Designing a nanobody against MntR

A tryptophan, with its broad aromatic ring, lies among the helices that form this site on MntR, a transcriptional regulator from Caldisericota. Hydrophobic, polar and charged side chains share the surface with it. All structures and binding outcomes described here are computational predictions, not measurements.

Target sequence: MQYTKSIEDYLEAIFVVREQKGYVRVKDIADLLNVKLPSVTEIIKKMQESGLIEHTPYGEIKLTEIGENVGRNVWQKHKALYEFLKDYLKVDDDTAFKEACLIEHSVSQDTIEKLKEFLKNLEEK

Starting nanobody: QLQLVESGGGLVQAGGSMRLSCAASRNVYFYNVGWHRQAPGKQRELVAKILYRLTSYADSVKGRFTISRDNTKNTVYLQMNSLKVEDTAVYYCAARELGETETYWGQGTQVTVSS

The predicted pose of the binder on its target:
Amino acid sequence: MQYTKSIEDYLEAIFVVREQKGYVRVKDIADLLNVKLPSVTEIIKKMQESGLIEHTPYGEIKLTEIGENVGRNVWQKHKALYEFLKDYLKVDDDTAFKEACLIEHSVSQDTIEKLKEFLKNLEEK
Amino acid sequence: QLQLVESGGGLVQAGGSMRLSCAASRNVYFYNVGWHRQAPGKQRELVAKILYRLTSYADSVKGRFTISRDNTKNTVYLQMNSLKVEDTAVYYCAARELGETETYWGQGTQVTVSS
Repeated sequence: MQYTKSIEDYLEAIFVVREQKGYVRVKDIADLLNVKLPSVTEIIKKMQESGLIEHTPYGEIKLTEIGENVGRNVWQKHKALYEFLKDYLKVDDDTAFKEACLIEHSVSQDTIEKLKEFLKNLEEK
Repeated sequence: QLQLVESGGGLVQAGGSMRLSCAASRNVYFYNVGWHRQAPGKQRELVAKILYRLTSYADSVKGRFTISRDNTKNTVYLQMNSLKVEDTAVYYCAARELGETETYWGQGTQVTVSS
């Protein structure tokens, strides 16, 4: 089953925060996504029930193996699309970020891998 | 190959301000980019880092230093206010792509704070 855009955005956020801080708390996600704490708490509960994260009240949020794979893949898609739009197509930064966020949920991993290889070949020429 | 070039260092009086720039050869928005410093005879220490919109700071600089990024220029800044003699060091820009182990370093820029 494919995960919703919202769930994928949250998994990416958790992955990013962990890579920066080494730990993840509800407030960190709220700050990164610019959303209110109750909204984060509600989604975190659903993600825990779905086996994507582990979380104790007032404790750290930890990605499960499944959640890790999804979060890392969404991050990689976001990065590839943003770089393509901004650095190759010269789309302005805000638009490139926004459109990469919108596109990443609708593109297969295979397509992203082919895009990354295409861009790598352009850099080498 | 990511290349990083620091600039903006120099001599400043205690209590003064200075802004360092780290120009990257490519987009670093998806890199963990940080400023480190090394005072004479001491080990290199992390000062500040930025990833996405997340920032973090060493306790010794909180409230005085601000890290920021301009993605249109592929540049990361360190705004240093209320400088102290203890802030005297060579400041290095460092970047690591998430999920990778390699860290790219710049050549460093000297900051000297006189009393």

Numbering runs sequentially along each chain rather than by an antibody scheme. In the starting model, the nanobody's CDR1 loop meets target Trp75, Tyr82 and their neighbors, CDR2 covers target Val16, Gln20 and Leu32, and CDR3 reaches target Phe15, Glu19, Trp75 and Lys79. Every edit is made in the binder, and each mutant is compared with the parent sequence, the best design so far.

Phe30Asn + Asn32Thr + Leu54Trp is predicted to be strongly deleterious. In the parent sequence, Phe30 of CDR1 rests against target Trp75, His78, Lys79 and Tyr82, Asn32 hydrogen-bonds to target Gln20, and Leu54 of CDR2 contacts target Val16, Val17, Gln20 and Leu32. The mutant cannot be placed reliably. Losing one ring and crowding in another could both be costly, but the edits cannot be separated.

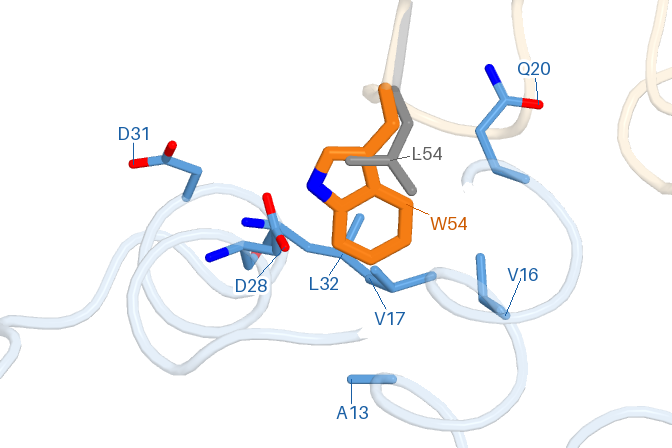
Leu54Trp, overlaid on the parent's pose near target Val16, Val17, Gln20 and Leu32, with the old side chain gray, the new one orange and target residues blue. Throughout, dashed lines are the polar contacts of just the one model drawn; the text counts only contacts that most of the models share.

The mutant Asn27His + Lys49Thr is predicted to be neutral and is not kept. In CDR1, histidine gives up the asparagine's hydrogen bond to target Tyr82. In CDR2, threonine retains a hydrogen bond to target Gln20 but lacks the lysine's packing. New bonds from binder Arg96 and Gly99 to target Glu19 may offset these losses.

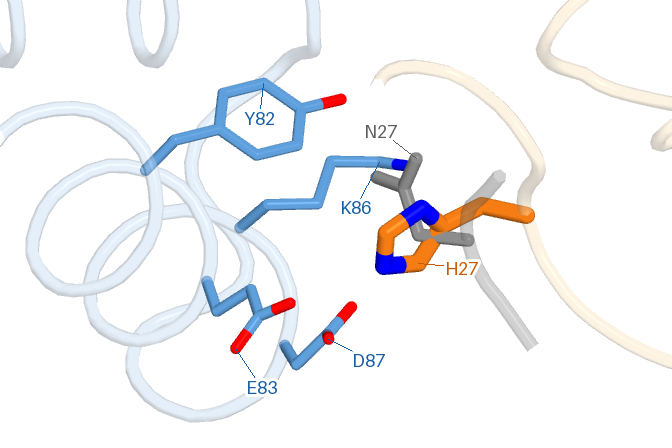
Asn27His beside target Tyr82, Glu83, Lys86 and Asp87.

For Gly99Leu, in CDR3, the predicted effect is positive. Glycine has no side chain and only grazes target Glu19 and Arg72, whereas leucine lies against target Phe15, Arg72 and Gln76. Even arginine and glutamine have hydrocarbon stems to pack against, so the gain probably comes from covering unused surface. This mutant becomes the parent sequence.

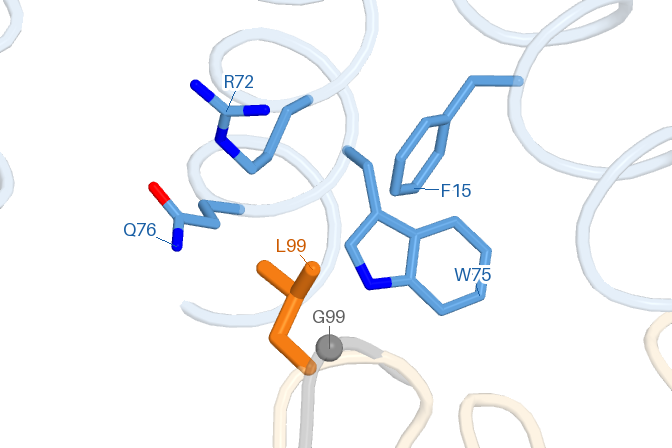
Gly99Leu with target Phe15, Arg72, Trp75 and Gln76.

Phe30Tyr + Leu54Glu has a negative predicted effect. The tyrosine preserves the phenylalanine's packing and adds a hydrogen bond to target His78. The glutamate keeps the backbone hydrogen bond to target Gln20, but loses target Val17 and brings a charge against target Val16 and Leu32. Stripping water from a carboxylate is expensive, a plausible cause, although either edit may contribute.

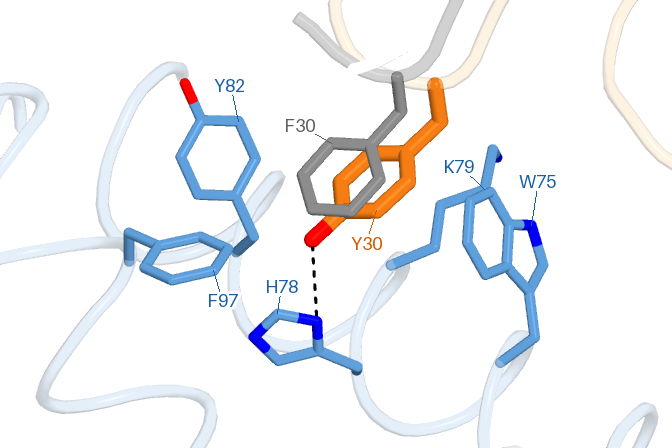
Phe30Tyr among target Trp75, His78, Lys79, Tyr82 and Phe97.

With Arg26Ala + Tyr52Leu + Glu97Lys, the predicted effect is strongly negative. Binder Arg26, in CDR1, has no stable contact to lose. Tyr52 of CDR2, however, sits against target Val16 and Trp75, and Glu97 of CDR3 forms a salt bridge with target Lys79. No dependable model of the mutant complex emerges, so lost aromatic packing and repulsion between lysines remain conjectures.

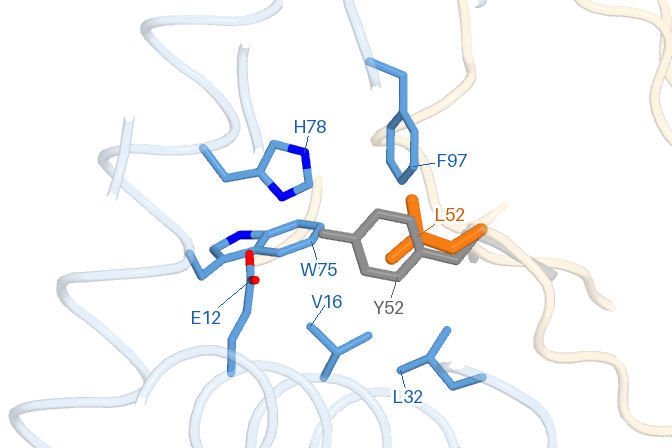
Tyr52Leu near target Val16, Leu32, Trp75, His78 and Phe97.

Lys49Tyr + Leu54Ile, both in CDR2, is predicted to be deleterious. The original residues each touch and hydrogen-bond to target Gln20, and the mutant's position on the target is uncertain. A rigid ring replaces a flexible chain, while isoleucine keeps leucine's hydrophobicity but branches nearer the backbone. Either change of shape might spoil the fit.

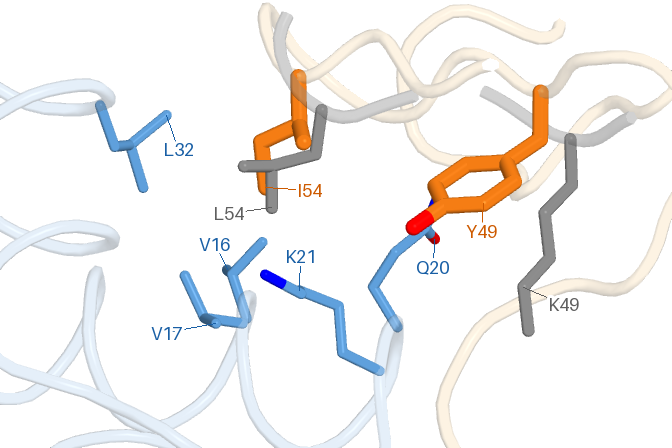
Leu54Ile and Lys49Tyr with target Val16, Val17, Gln20, Lys21 and Leu32.

The single edit Leu54Asp is predicted to be deleterious. Here the loss belongs to binder position 54 alone. Although the mutant yields no trustworthy pose, a short, charged side chain seems a poor substitute for leucine against target Val16, Val17 and Leu32. The parent sequence still carries only Gly99Leu.

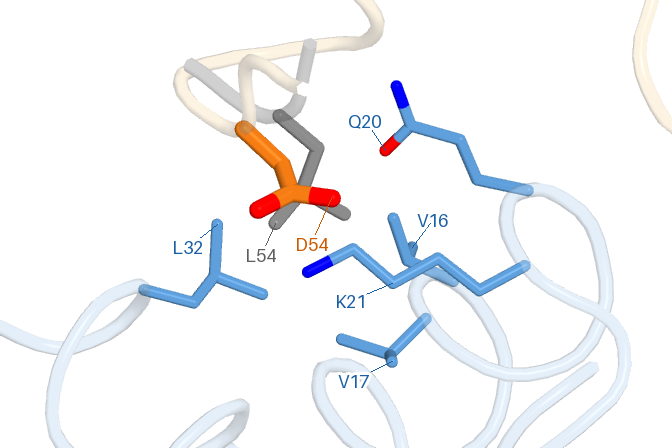
Leu54Asp beside target Val16, Val17, Gln20 and Leu32.

For Leu98Tyr, in CDR3, the predicted effect is negative. Both side chains contact target Phe15, Glu19 and Trp75, and tyrosine adds a hydrogen bond to target Arg18. Binder Asn32 and Arg96 also gain polar contacts with target Glu19, but binder Leu99 loses target Gln76. The larger ring may disturb the loop's packing in a way that extra polar contacts do not repay.

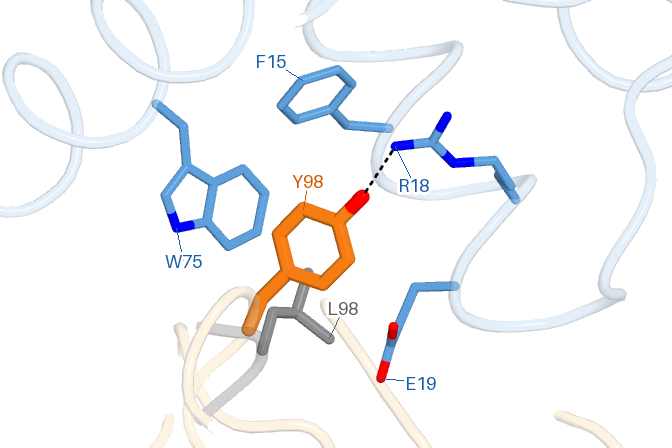
Leu98Tyr with target Phe15, Arg18, Glu19 and Trp75.

Ser56Tyr is predicted to be neutral. At this CDR2 position, serine and tyrosine alike merely brush target Gln20. The added ring apparently finds no useful surface, and the parent sequence stays as it is.

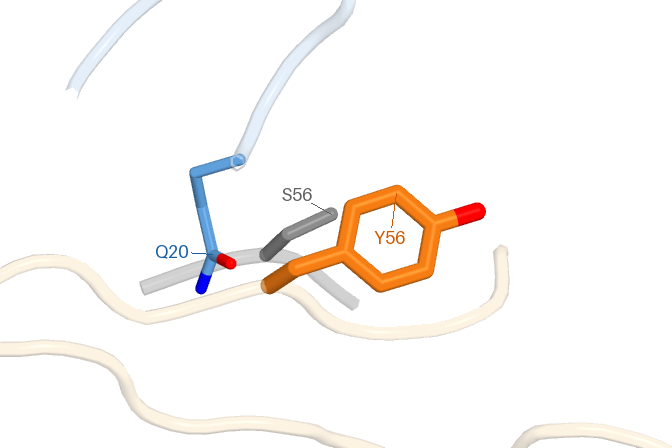
Ser56Tyr near target Gln20.

Tyr29Leu, in CDR1, is predicted to be beneficial and is carried forward. Leucine lies against the same two rings as tyrosine, target Tyr82 and Phe97. A compact aliphatic group may fit them more comfortably, but the unchanged contacts do not explain the gain.

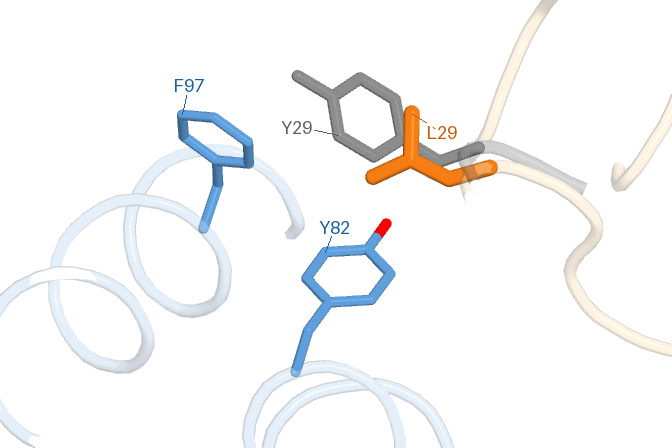
Tyr29Leu beside target Tyr82 and Phe97.

The predicted effect of Ser56Ile + Glu97Asp is positive, and both edits enter the parent sequence. Isoleucine settles against target Gln20 and Lys21, a contact that neither serine nor tyrosine achieves. Aspartate holds the salt bridge to target Lys79 on a shorter side chain. Nearby, binder Arg96 pairs with target Glu19 and binder Leu99 reaches target Trp75. Closer seating of the loops may explain the benefit, though neither edit can take sole credit.

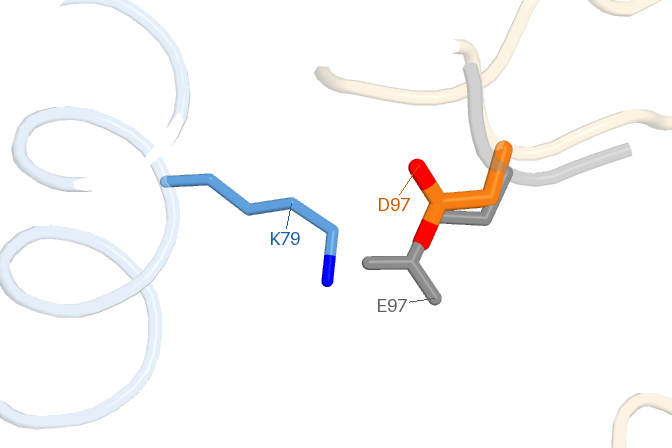
Glu97Asp with target Lys79.

Phe30Tyr + Leu98Phe is predicted to be deleterious. Locally, little seems amiss: tyrosine again hydrogen-bonds to target His78, and phenylalanine adds target Phe15 to the leucine's current partners, target Glu19 and Trp75. Farther away, binder Asn27 trades its bond to target Tyr82 for one to Asp87, and binder Leu54 and Ile56 lose target Leu32 and Lys21, respectively. The added bulk may shift the nanobody at the expense of CDR2.

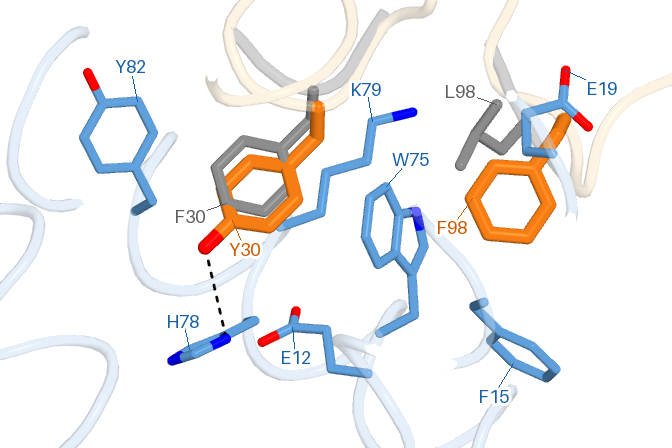
Phe30Tyr and Leu98Phe among target Phe15, Glu19, Trp75, His78, Lys79 and Tyr82.

Asn32Ser + Ile50Leu + Arg53Thr is predicted to be beneficial and becomes the parent sequence. Serine maintains the hydrogen bond to target Gln20, which binder residue 50, in CDR2, only skims before and after. Threonine, also in CDR2, surrenders the arginine's hydrogen bonds to the backbone of target Asp31 and Leu32, while binder Leu98 gains contact with target Val16. That packing may help, but the contacts do not reveal which edit is responsible.

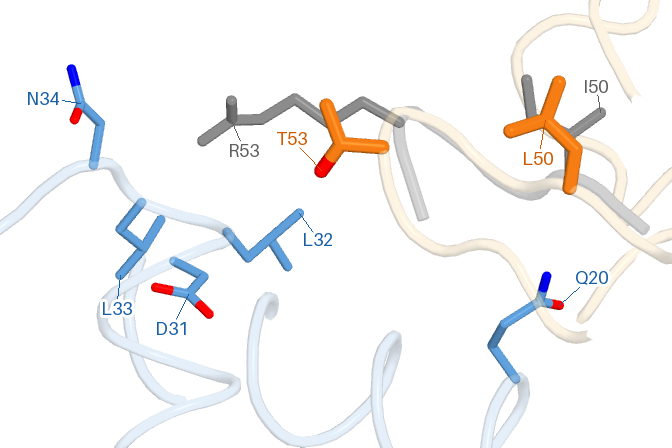
Arg53Thr and Ile50Leu near target Gln20, Asp31 and Leu32.

Leu98Glu has a strongly negative predicted effect. Leucine here spans target Phe15, Val16, Glu19 and Trp75. Glutamate retains only target Glu19, putting two negative charges close together, and the salt bridge from binder Arg96 to that residue disappears. Lost hydrophobic packing and charge repulsion probably compound each other.

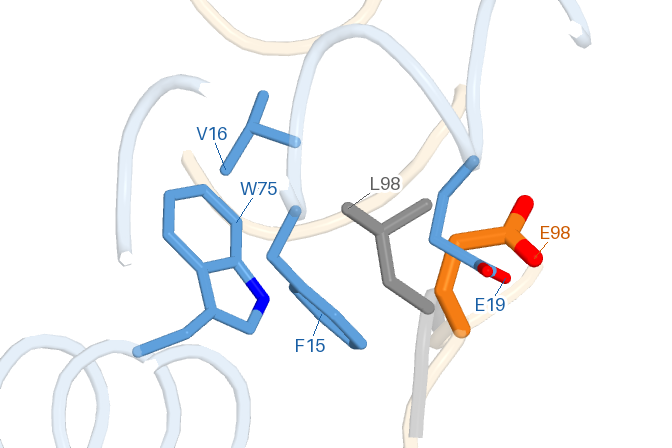
Leu98Glu with target Phe15, Val16, Glu19 and Trp75.

Leu99Gln is predicted to be neutral, so leucine stays. Glutamine loses target Arg72 but still rests on target Trp75 and Gln76, and binder Tyr52 gains target Val16. Together with the glycine comparison, this suggests that reaching the helix matters more here than being strictly nonpolar.

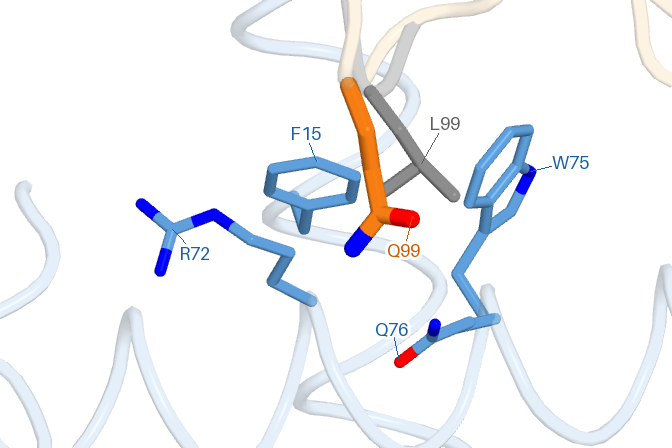
Leu99Gln beside target Phe15, Arg72, Trp75 and Gln76.

For Ser32Asp, the predicted effect is negative. The serine's hydrogen bond to target Gln20 is lost, and binder Lys49 and Leu54 also stop packing against that glutamine. A carboxylate may be unwelcome near target Glu19, unsettling the surrounding cluster.

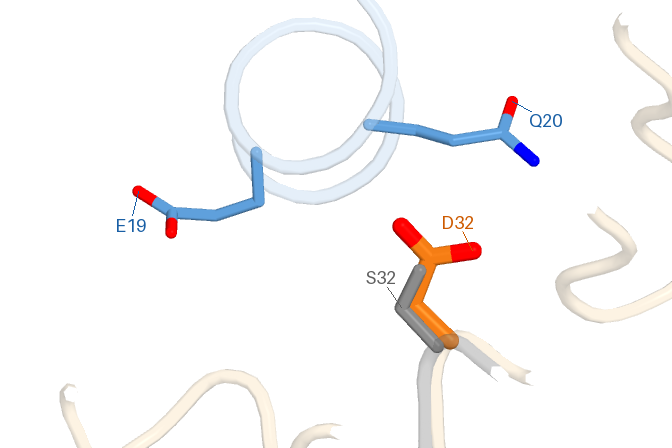
Ser32Asp near target Glu19 and Gln20.

Asp97Asn is predicted to be neutral and is not adopted. Replacing the carboxylate with an amide removes the salt bridge to target Lys79, leaving only glancing contact with it and target Trp75. The bridge therefore seems to contribute little, as is common when water competes for both charges.

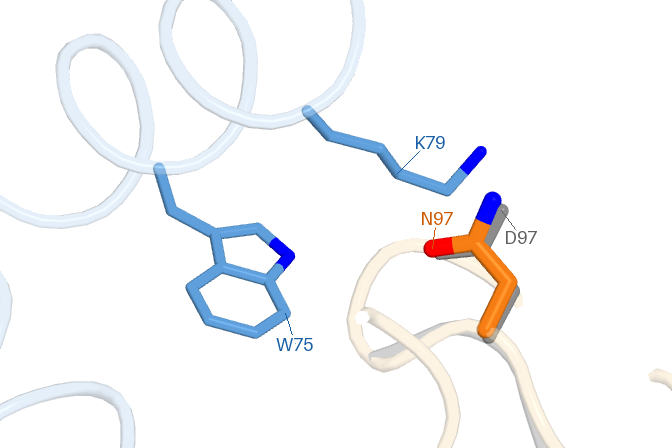
Asp97Asn with target Trp75 and Lys79.

Ser32Leu + Thr103Asp is predicted to be deleterious. Leucine's side chain cannot replace the hydrogen bond to target Gln20, and binder Phe30 and Leu98 lose target Phe97 and Val16, respectively. Binder residue 103, in CDR3, has no lasting target contact in either form. Position 32 is thus the likelier cause, although the edit is not tested alone.

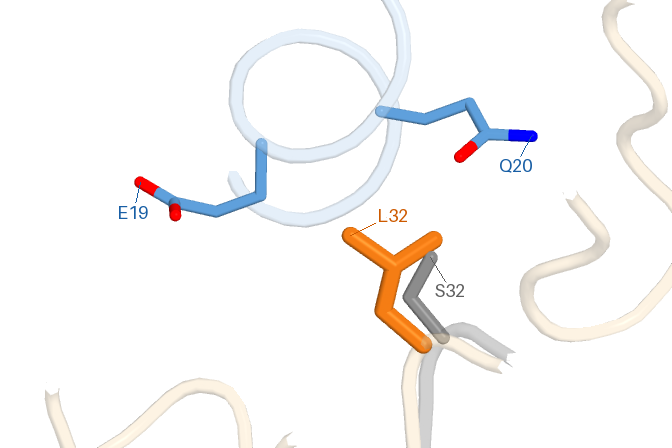
Ser32Leu beside target Glu19 and Gln20.

The best design overall carries Tyr29Leu + Asn32Ser + Ile50Leu + Arg53Thr + Ser56Ile + Glu97Asp + Gly99Leu. It is predicted to be far better than the starting nanobody, and its interface is modelled with confidence.

Final sequence: QLQLVESGGGLVQAGGSMRLSCAASRNVLFYSVGWHRQAPGKQRELVAKLLYTLTIYADSVKGRFTISRDNTKNTVYLQMNSLKVEDTAVYYCAARDLLETETYWGQGTQVTVSS

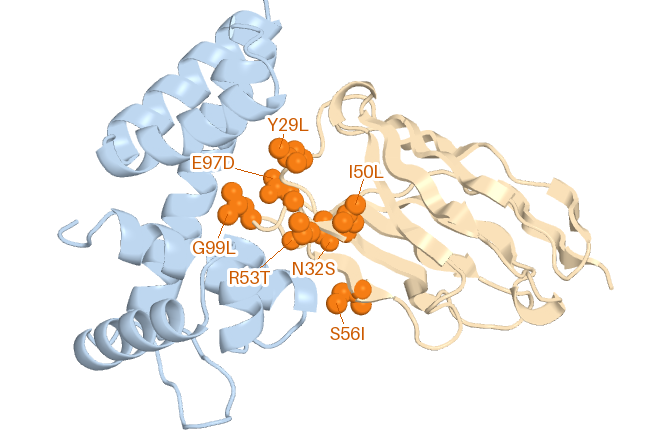
The whole final complex, with the target pale blue, the binder pale orange and side chains that differ from the start shown as orange spheres.

Against MntR, the predictions favor well-fitted hydrophobic side chains on all three loops. In CDR1, Leu29 and Phe30 together cover target Trp75, Tyr82 and Phe97. In CDR2, Tyr52 meets target Trp75, and Leu54 occupies the patch around target Val17 and Leu32. In CDR3, Leu98 spans target Phe15, Val16 and Trp75, while position 99 favors a side chain with reach, either leucine or glutamine. The case for binder Phe30 and Tyr52 is less direct, since they change only alongside other edits.

Among polar contacts, the predictions favor a small, uncharged hydrogen-bonding residue at binder position 32, facing target Gln20, whereas the salt bridge to target Lys79 appears dispensable. They disfavor negative charge at binder positions 32, 54 and 98, aromatic bulk at 98, and new hydrogen bonds obtained at the cost of existing packing.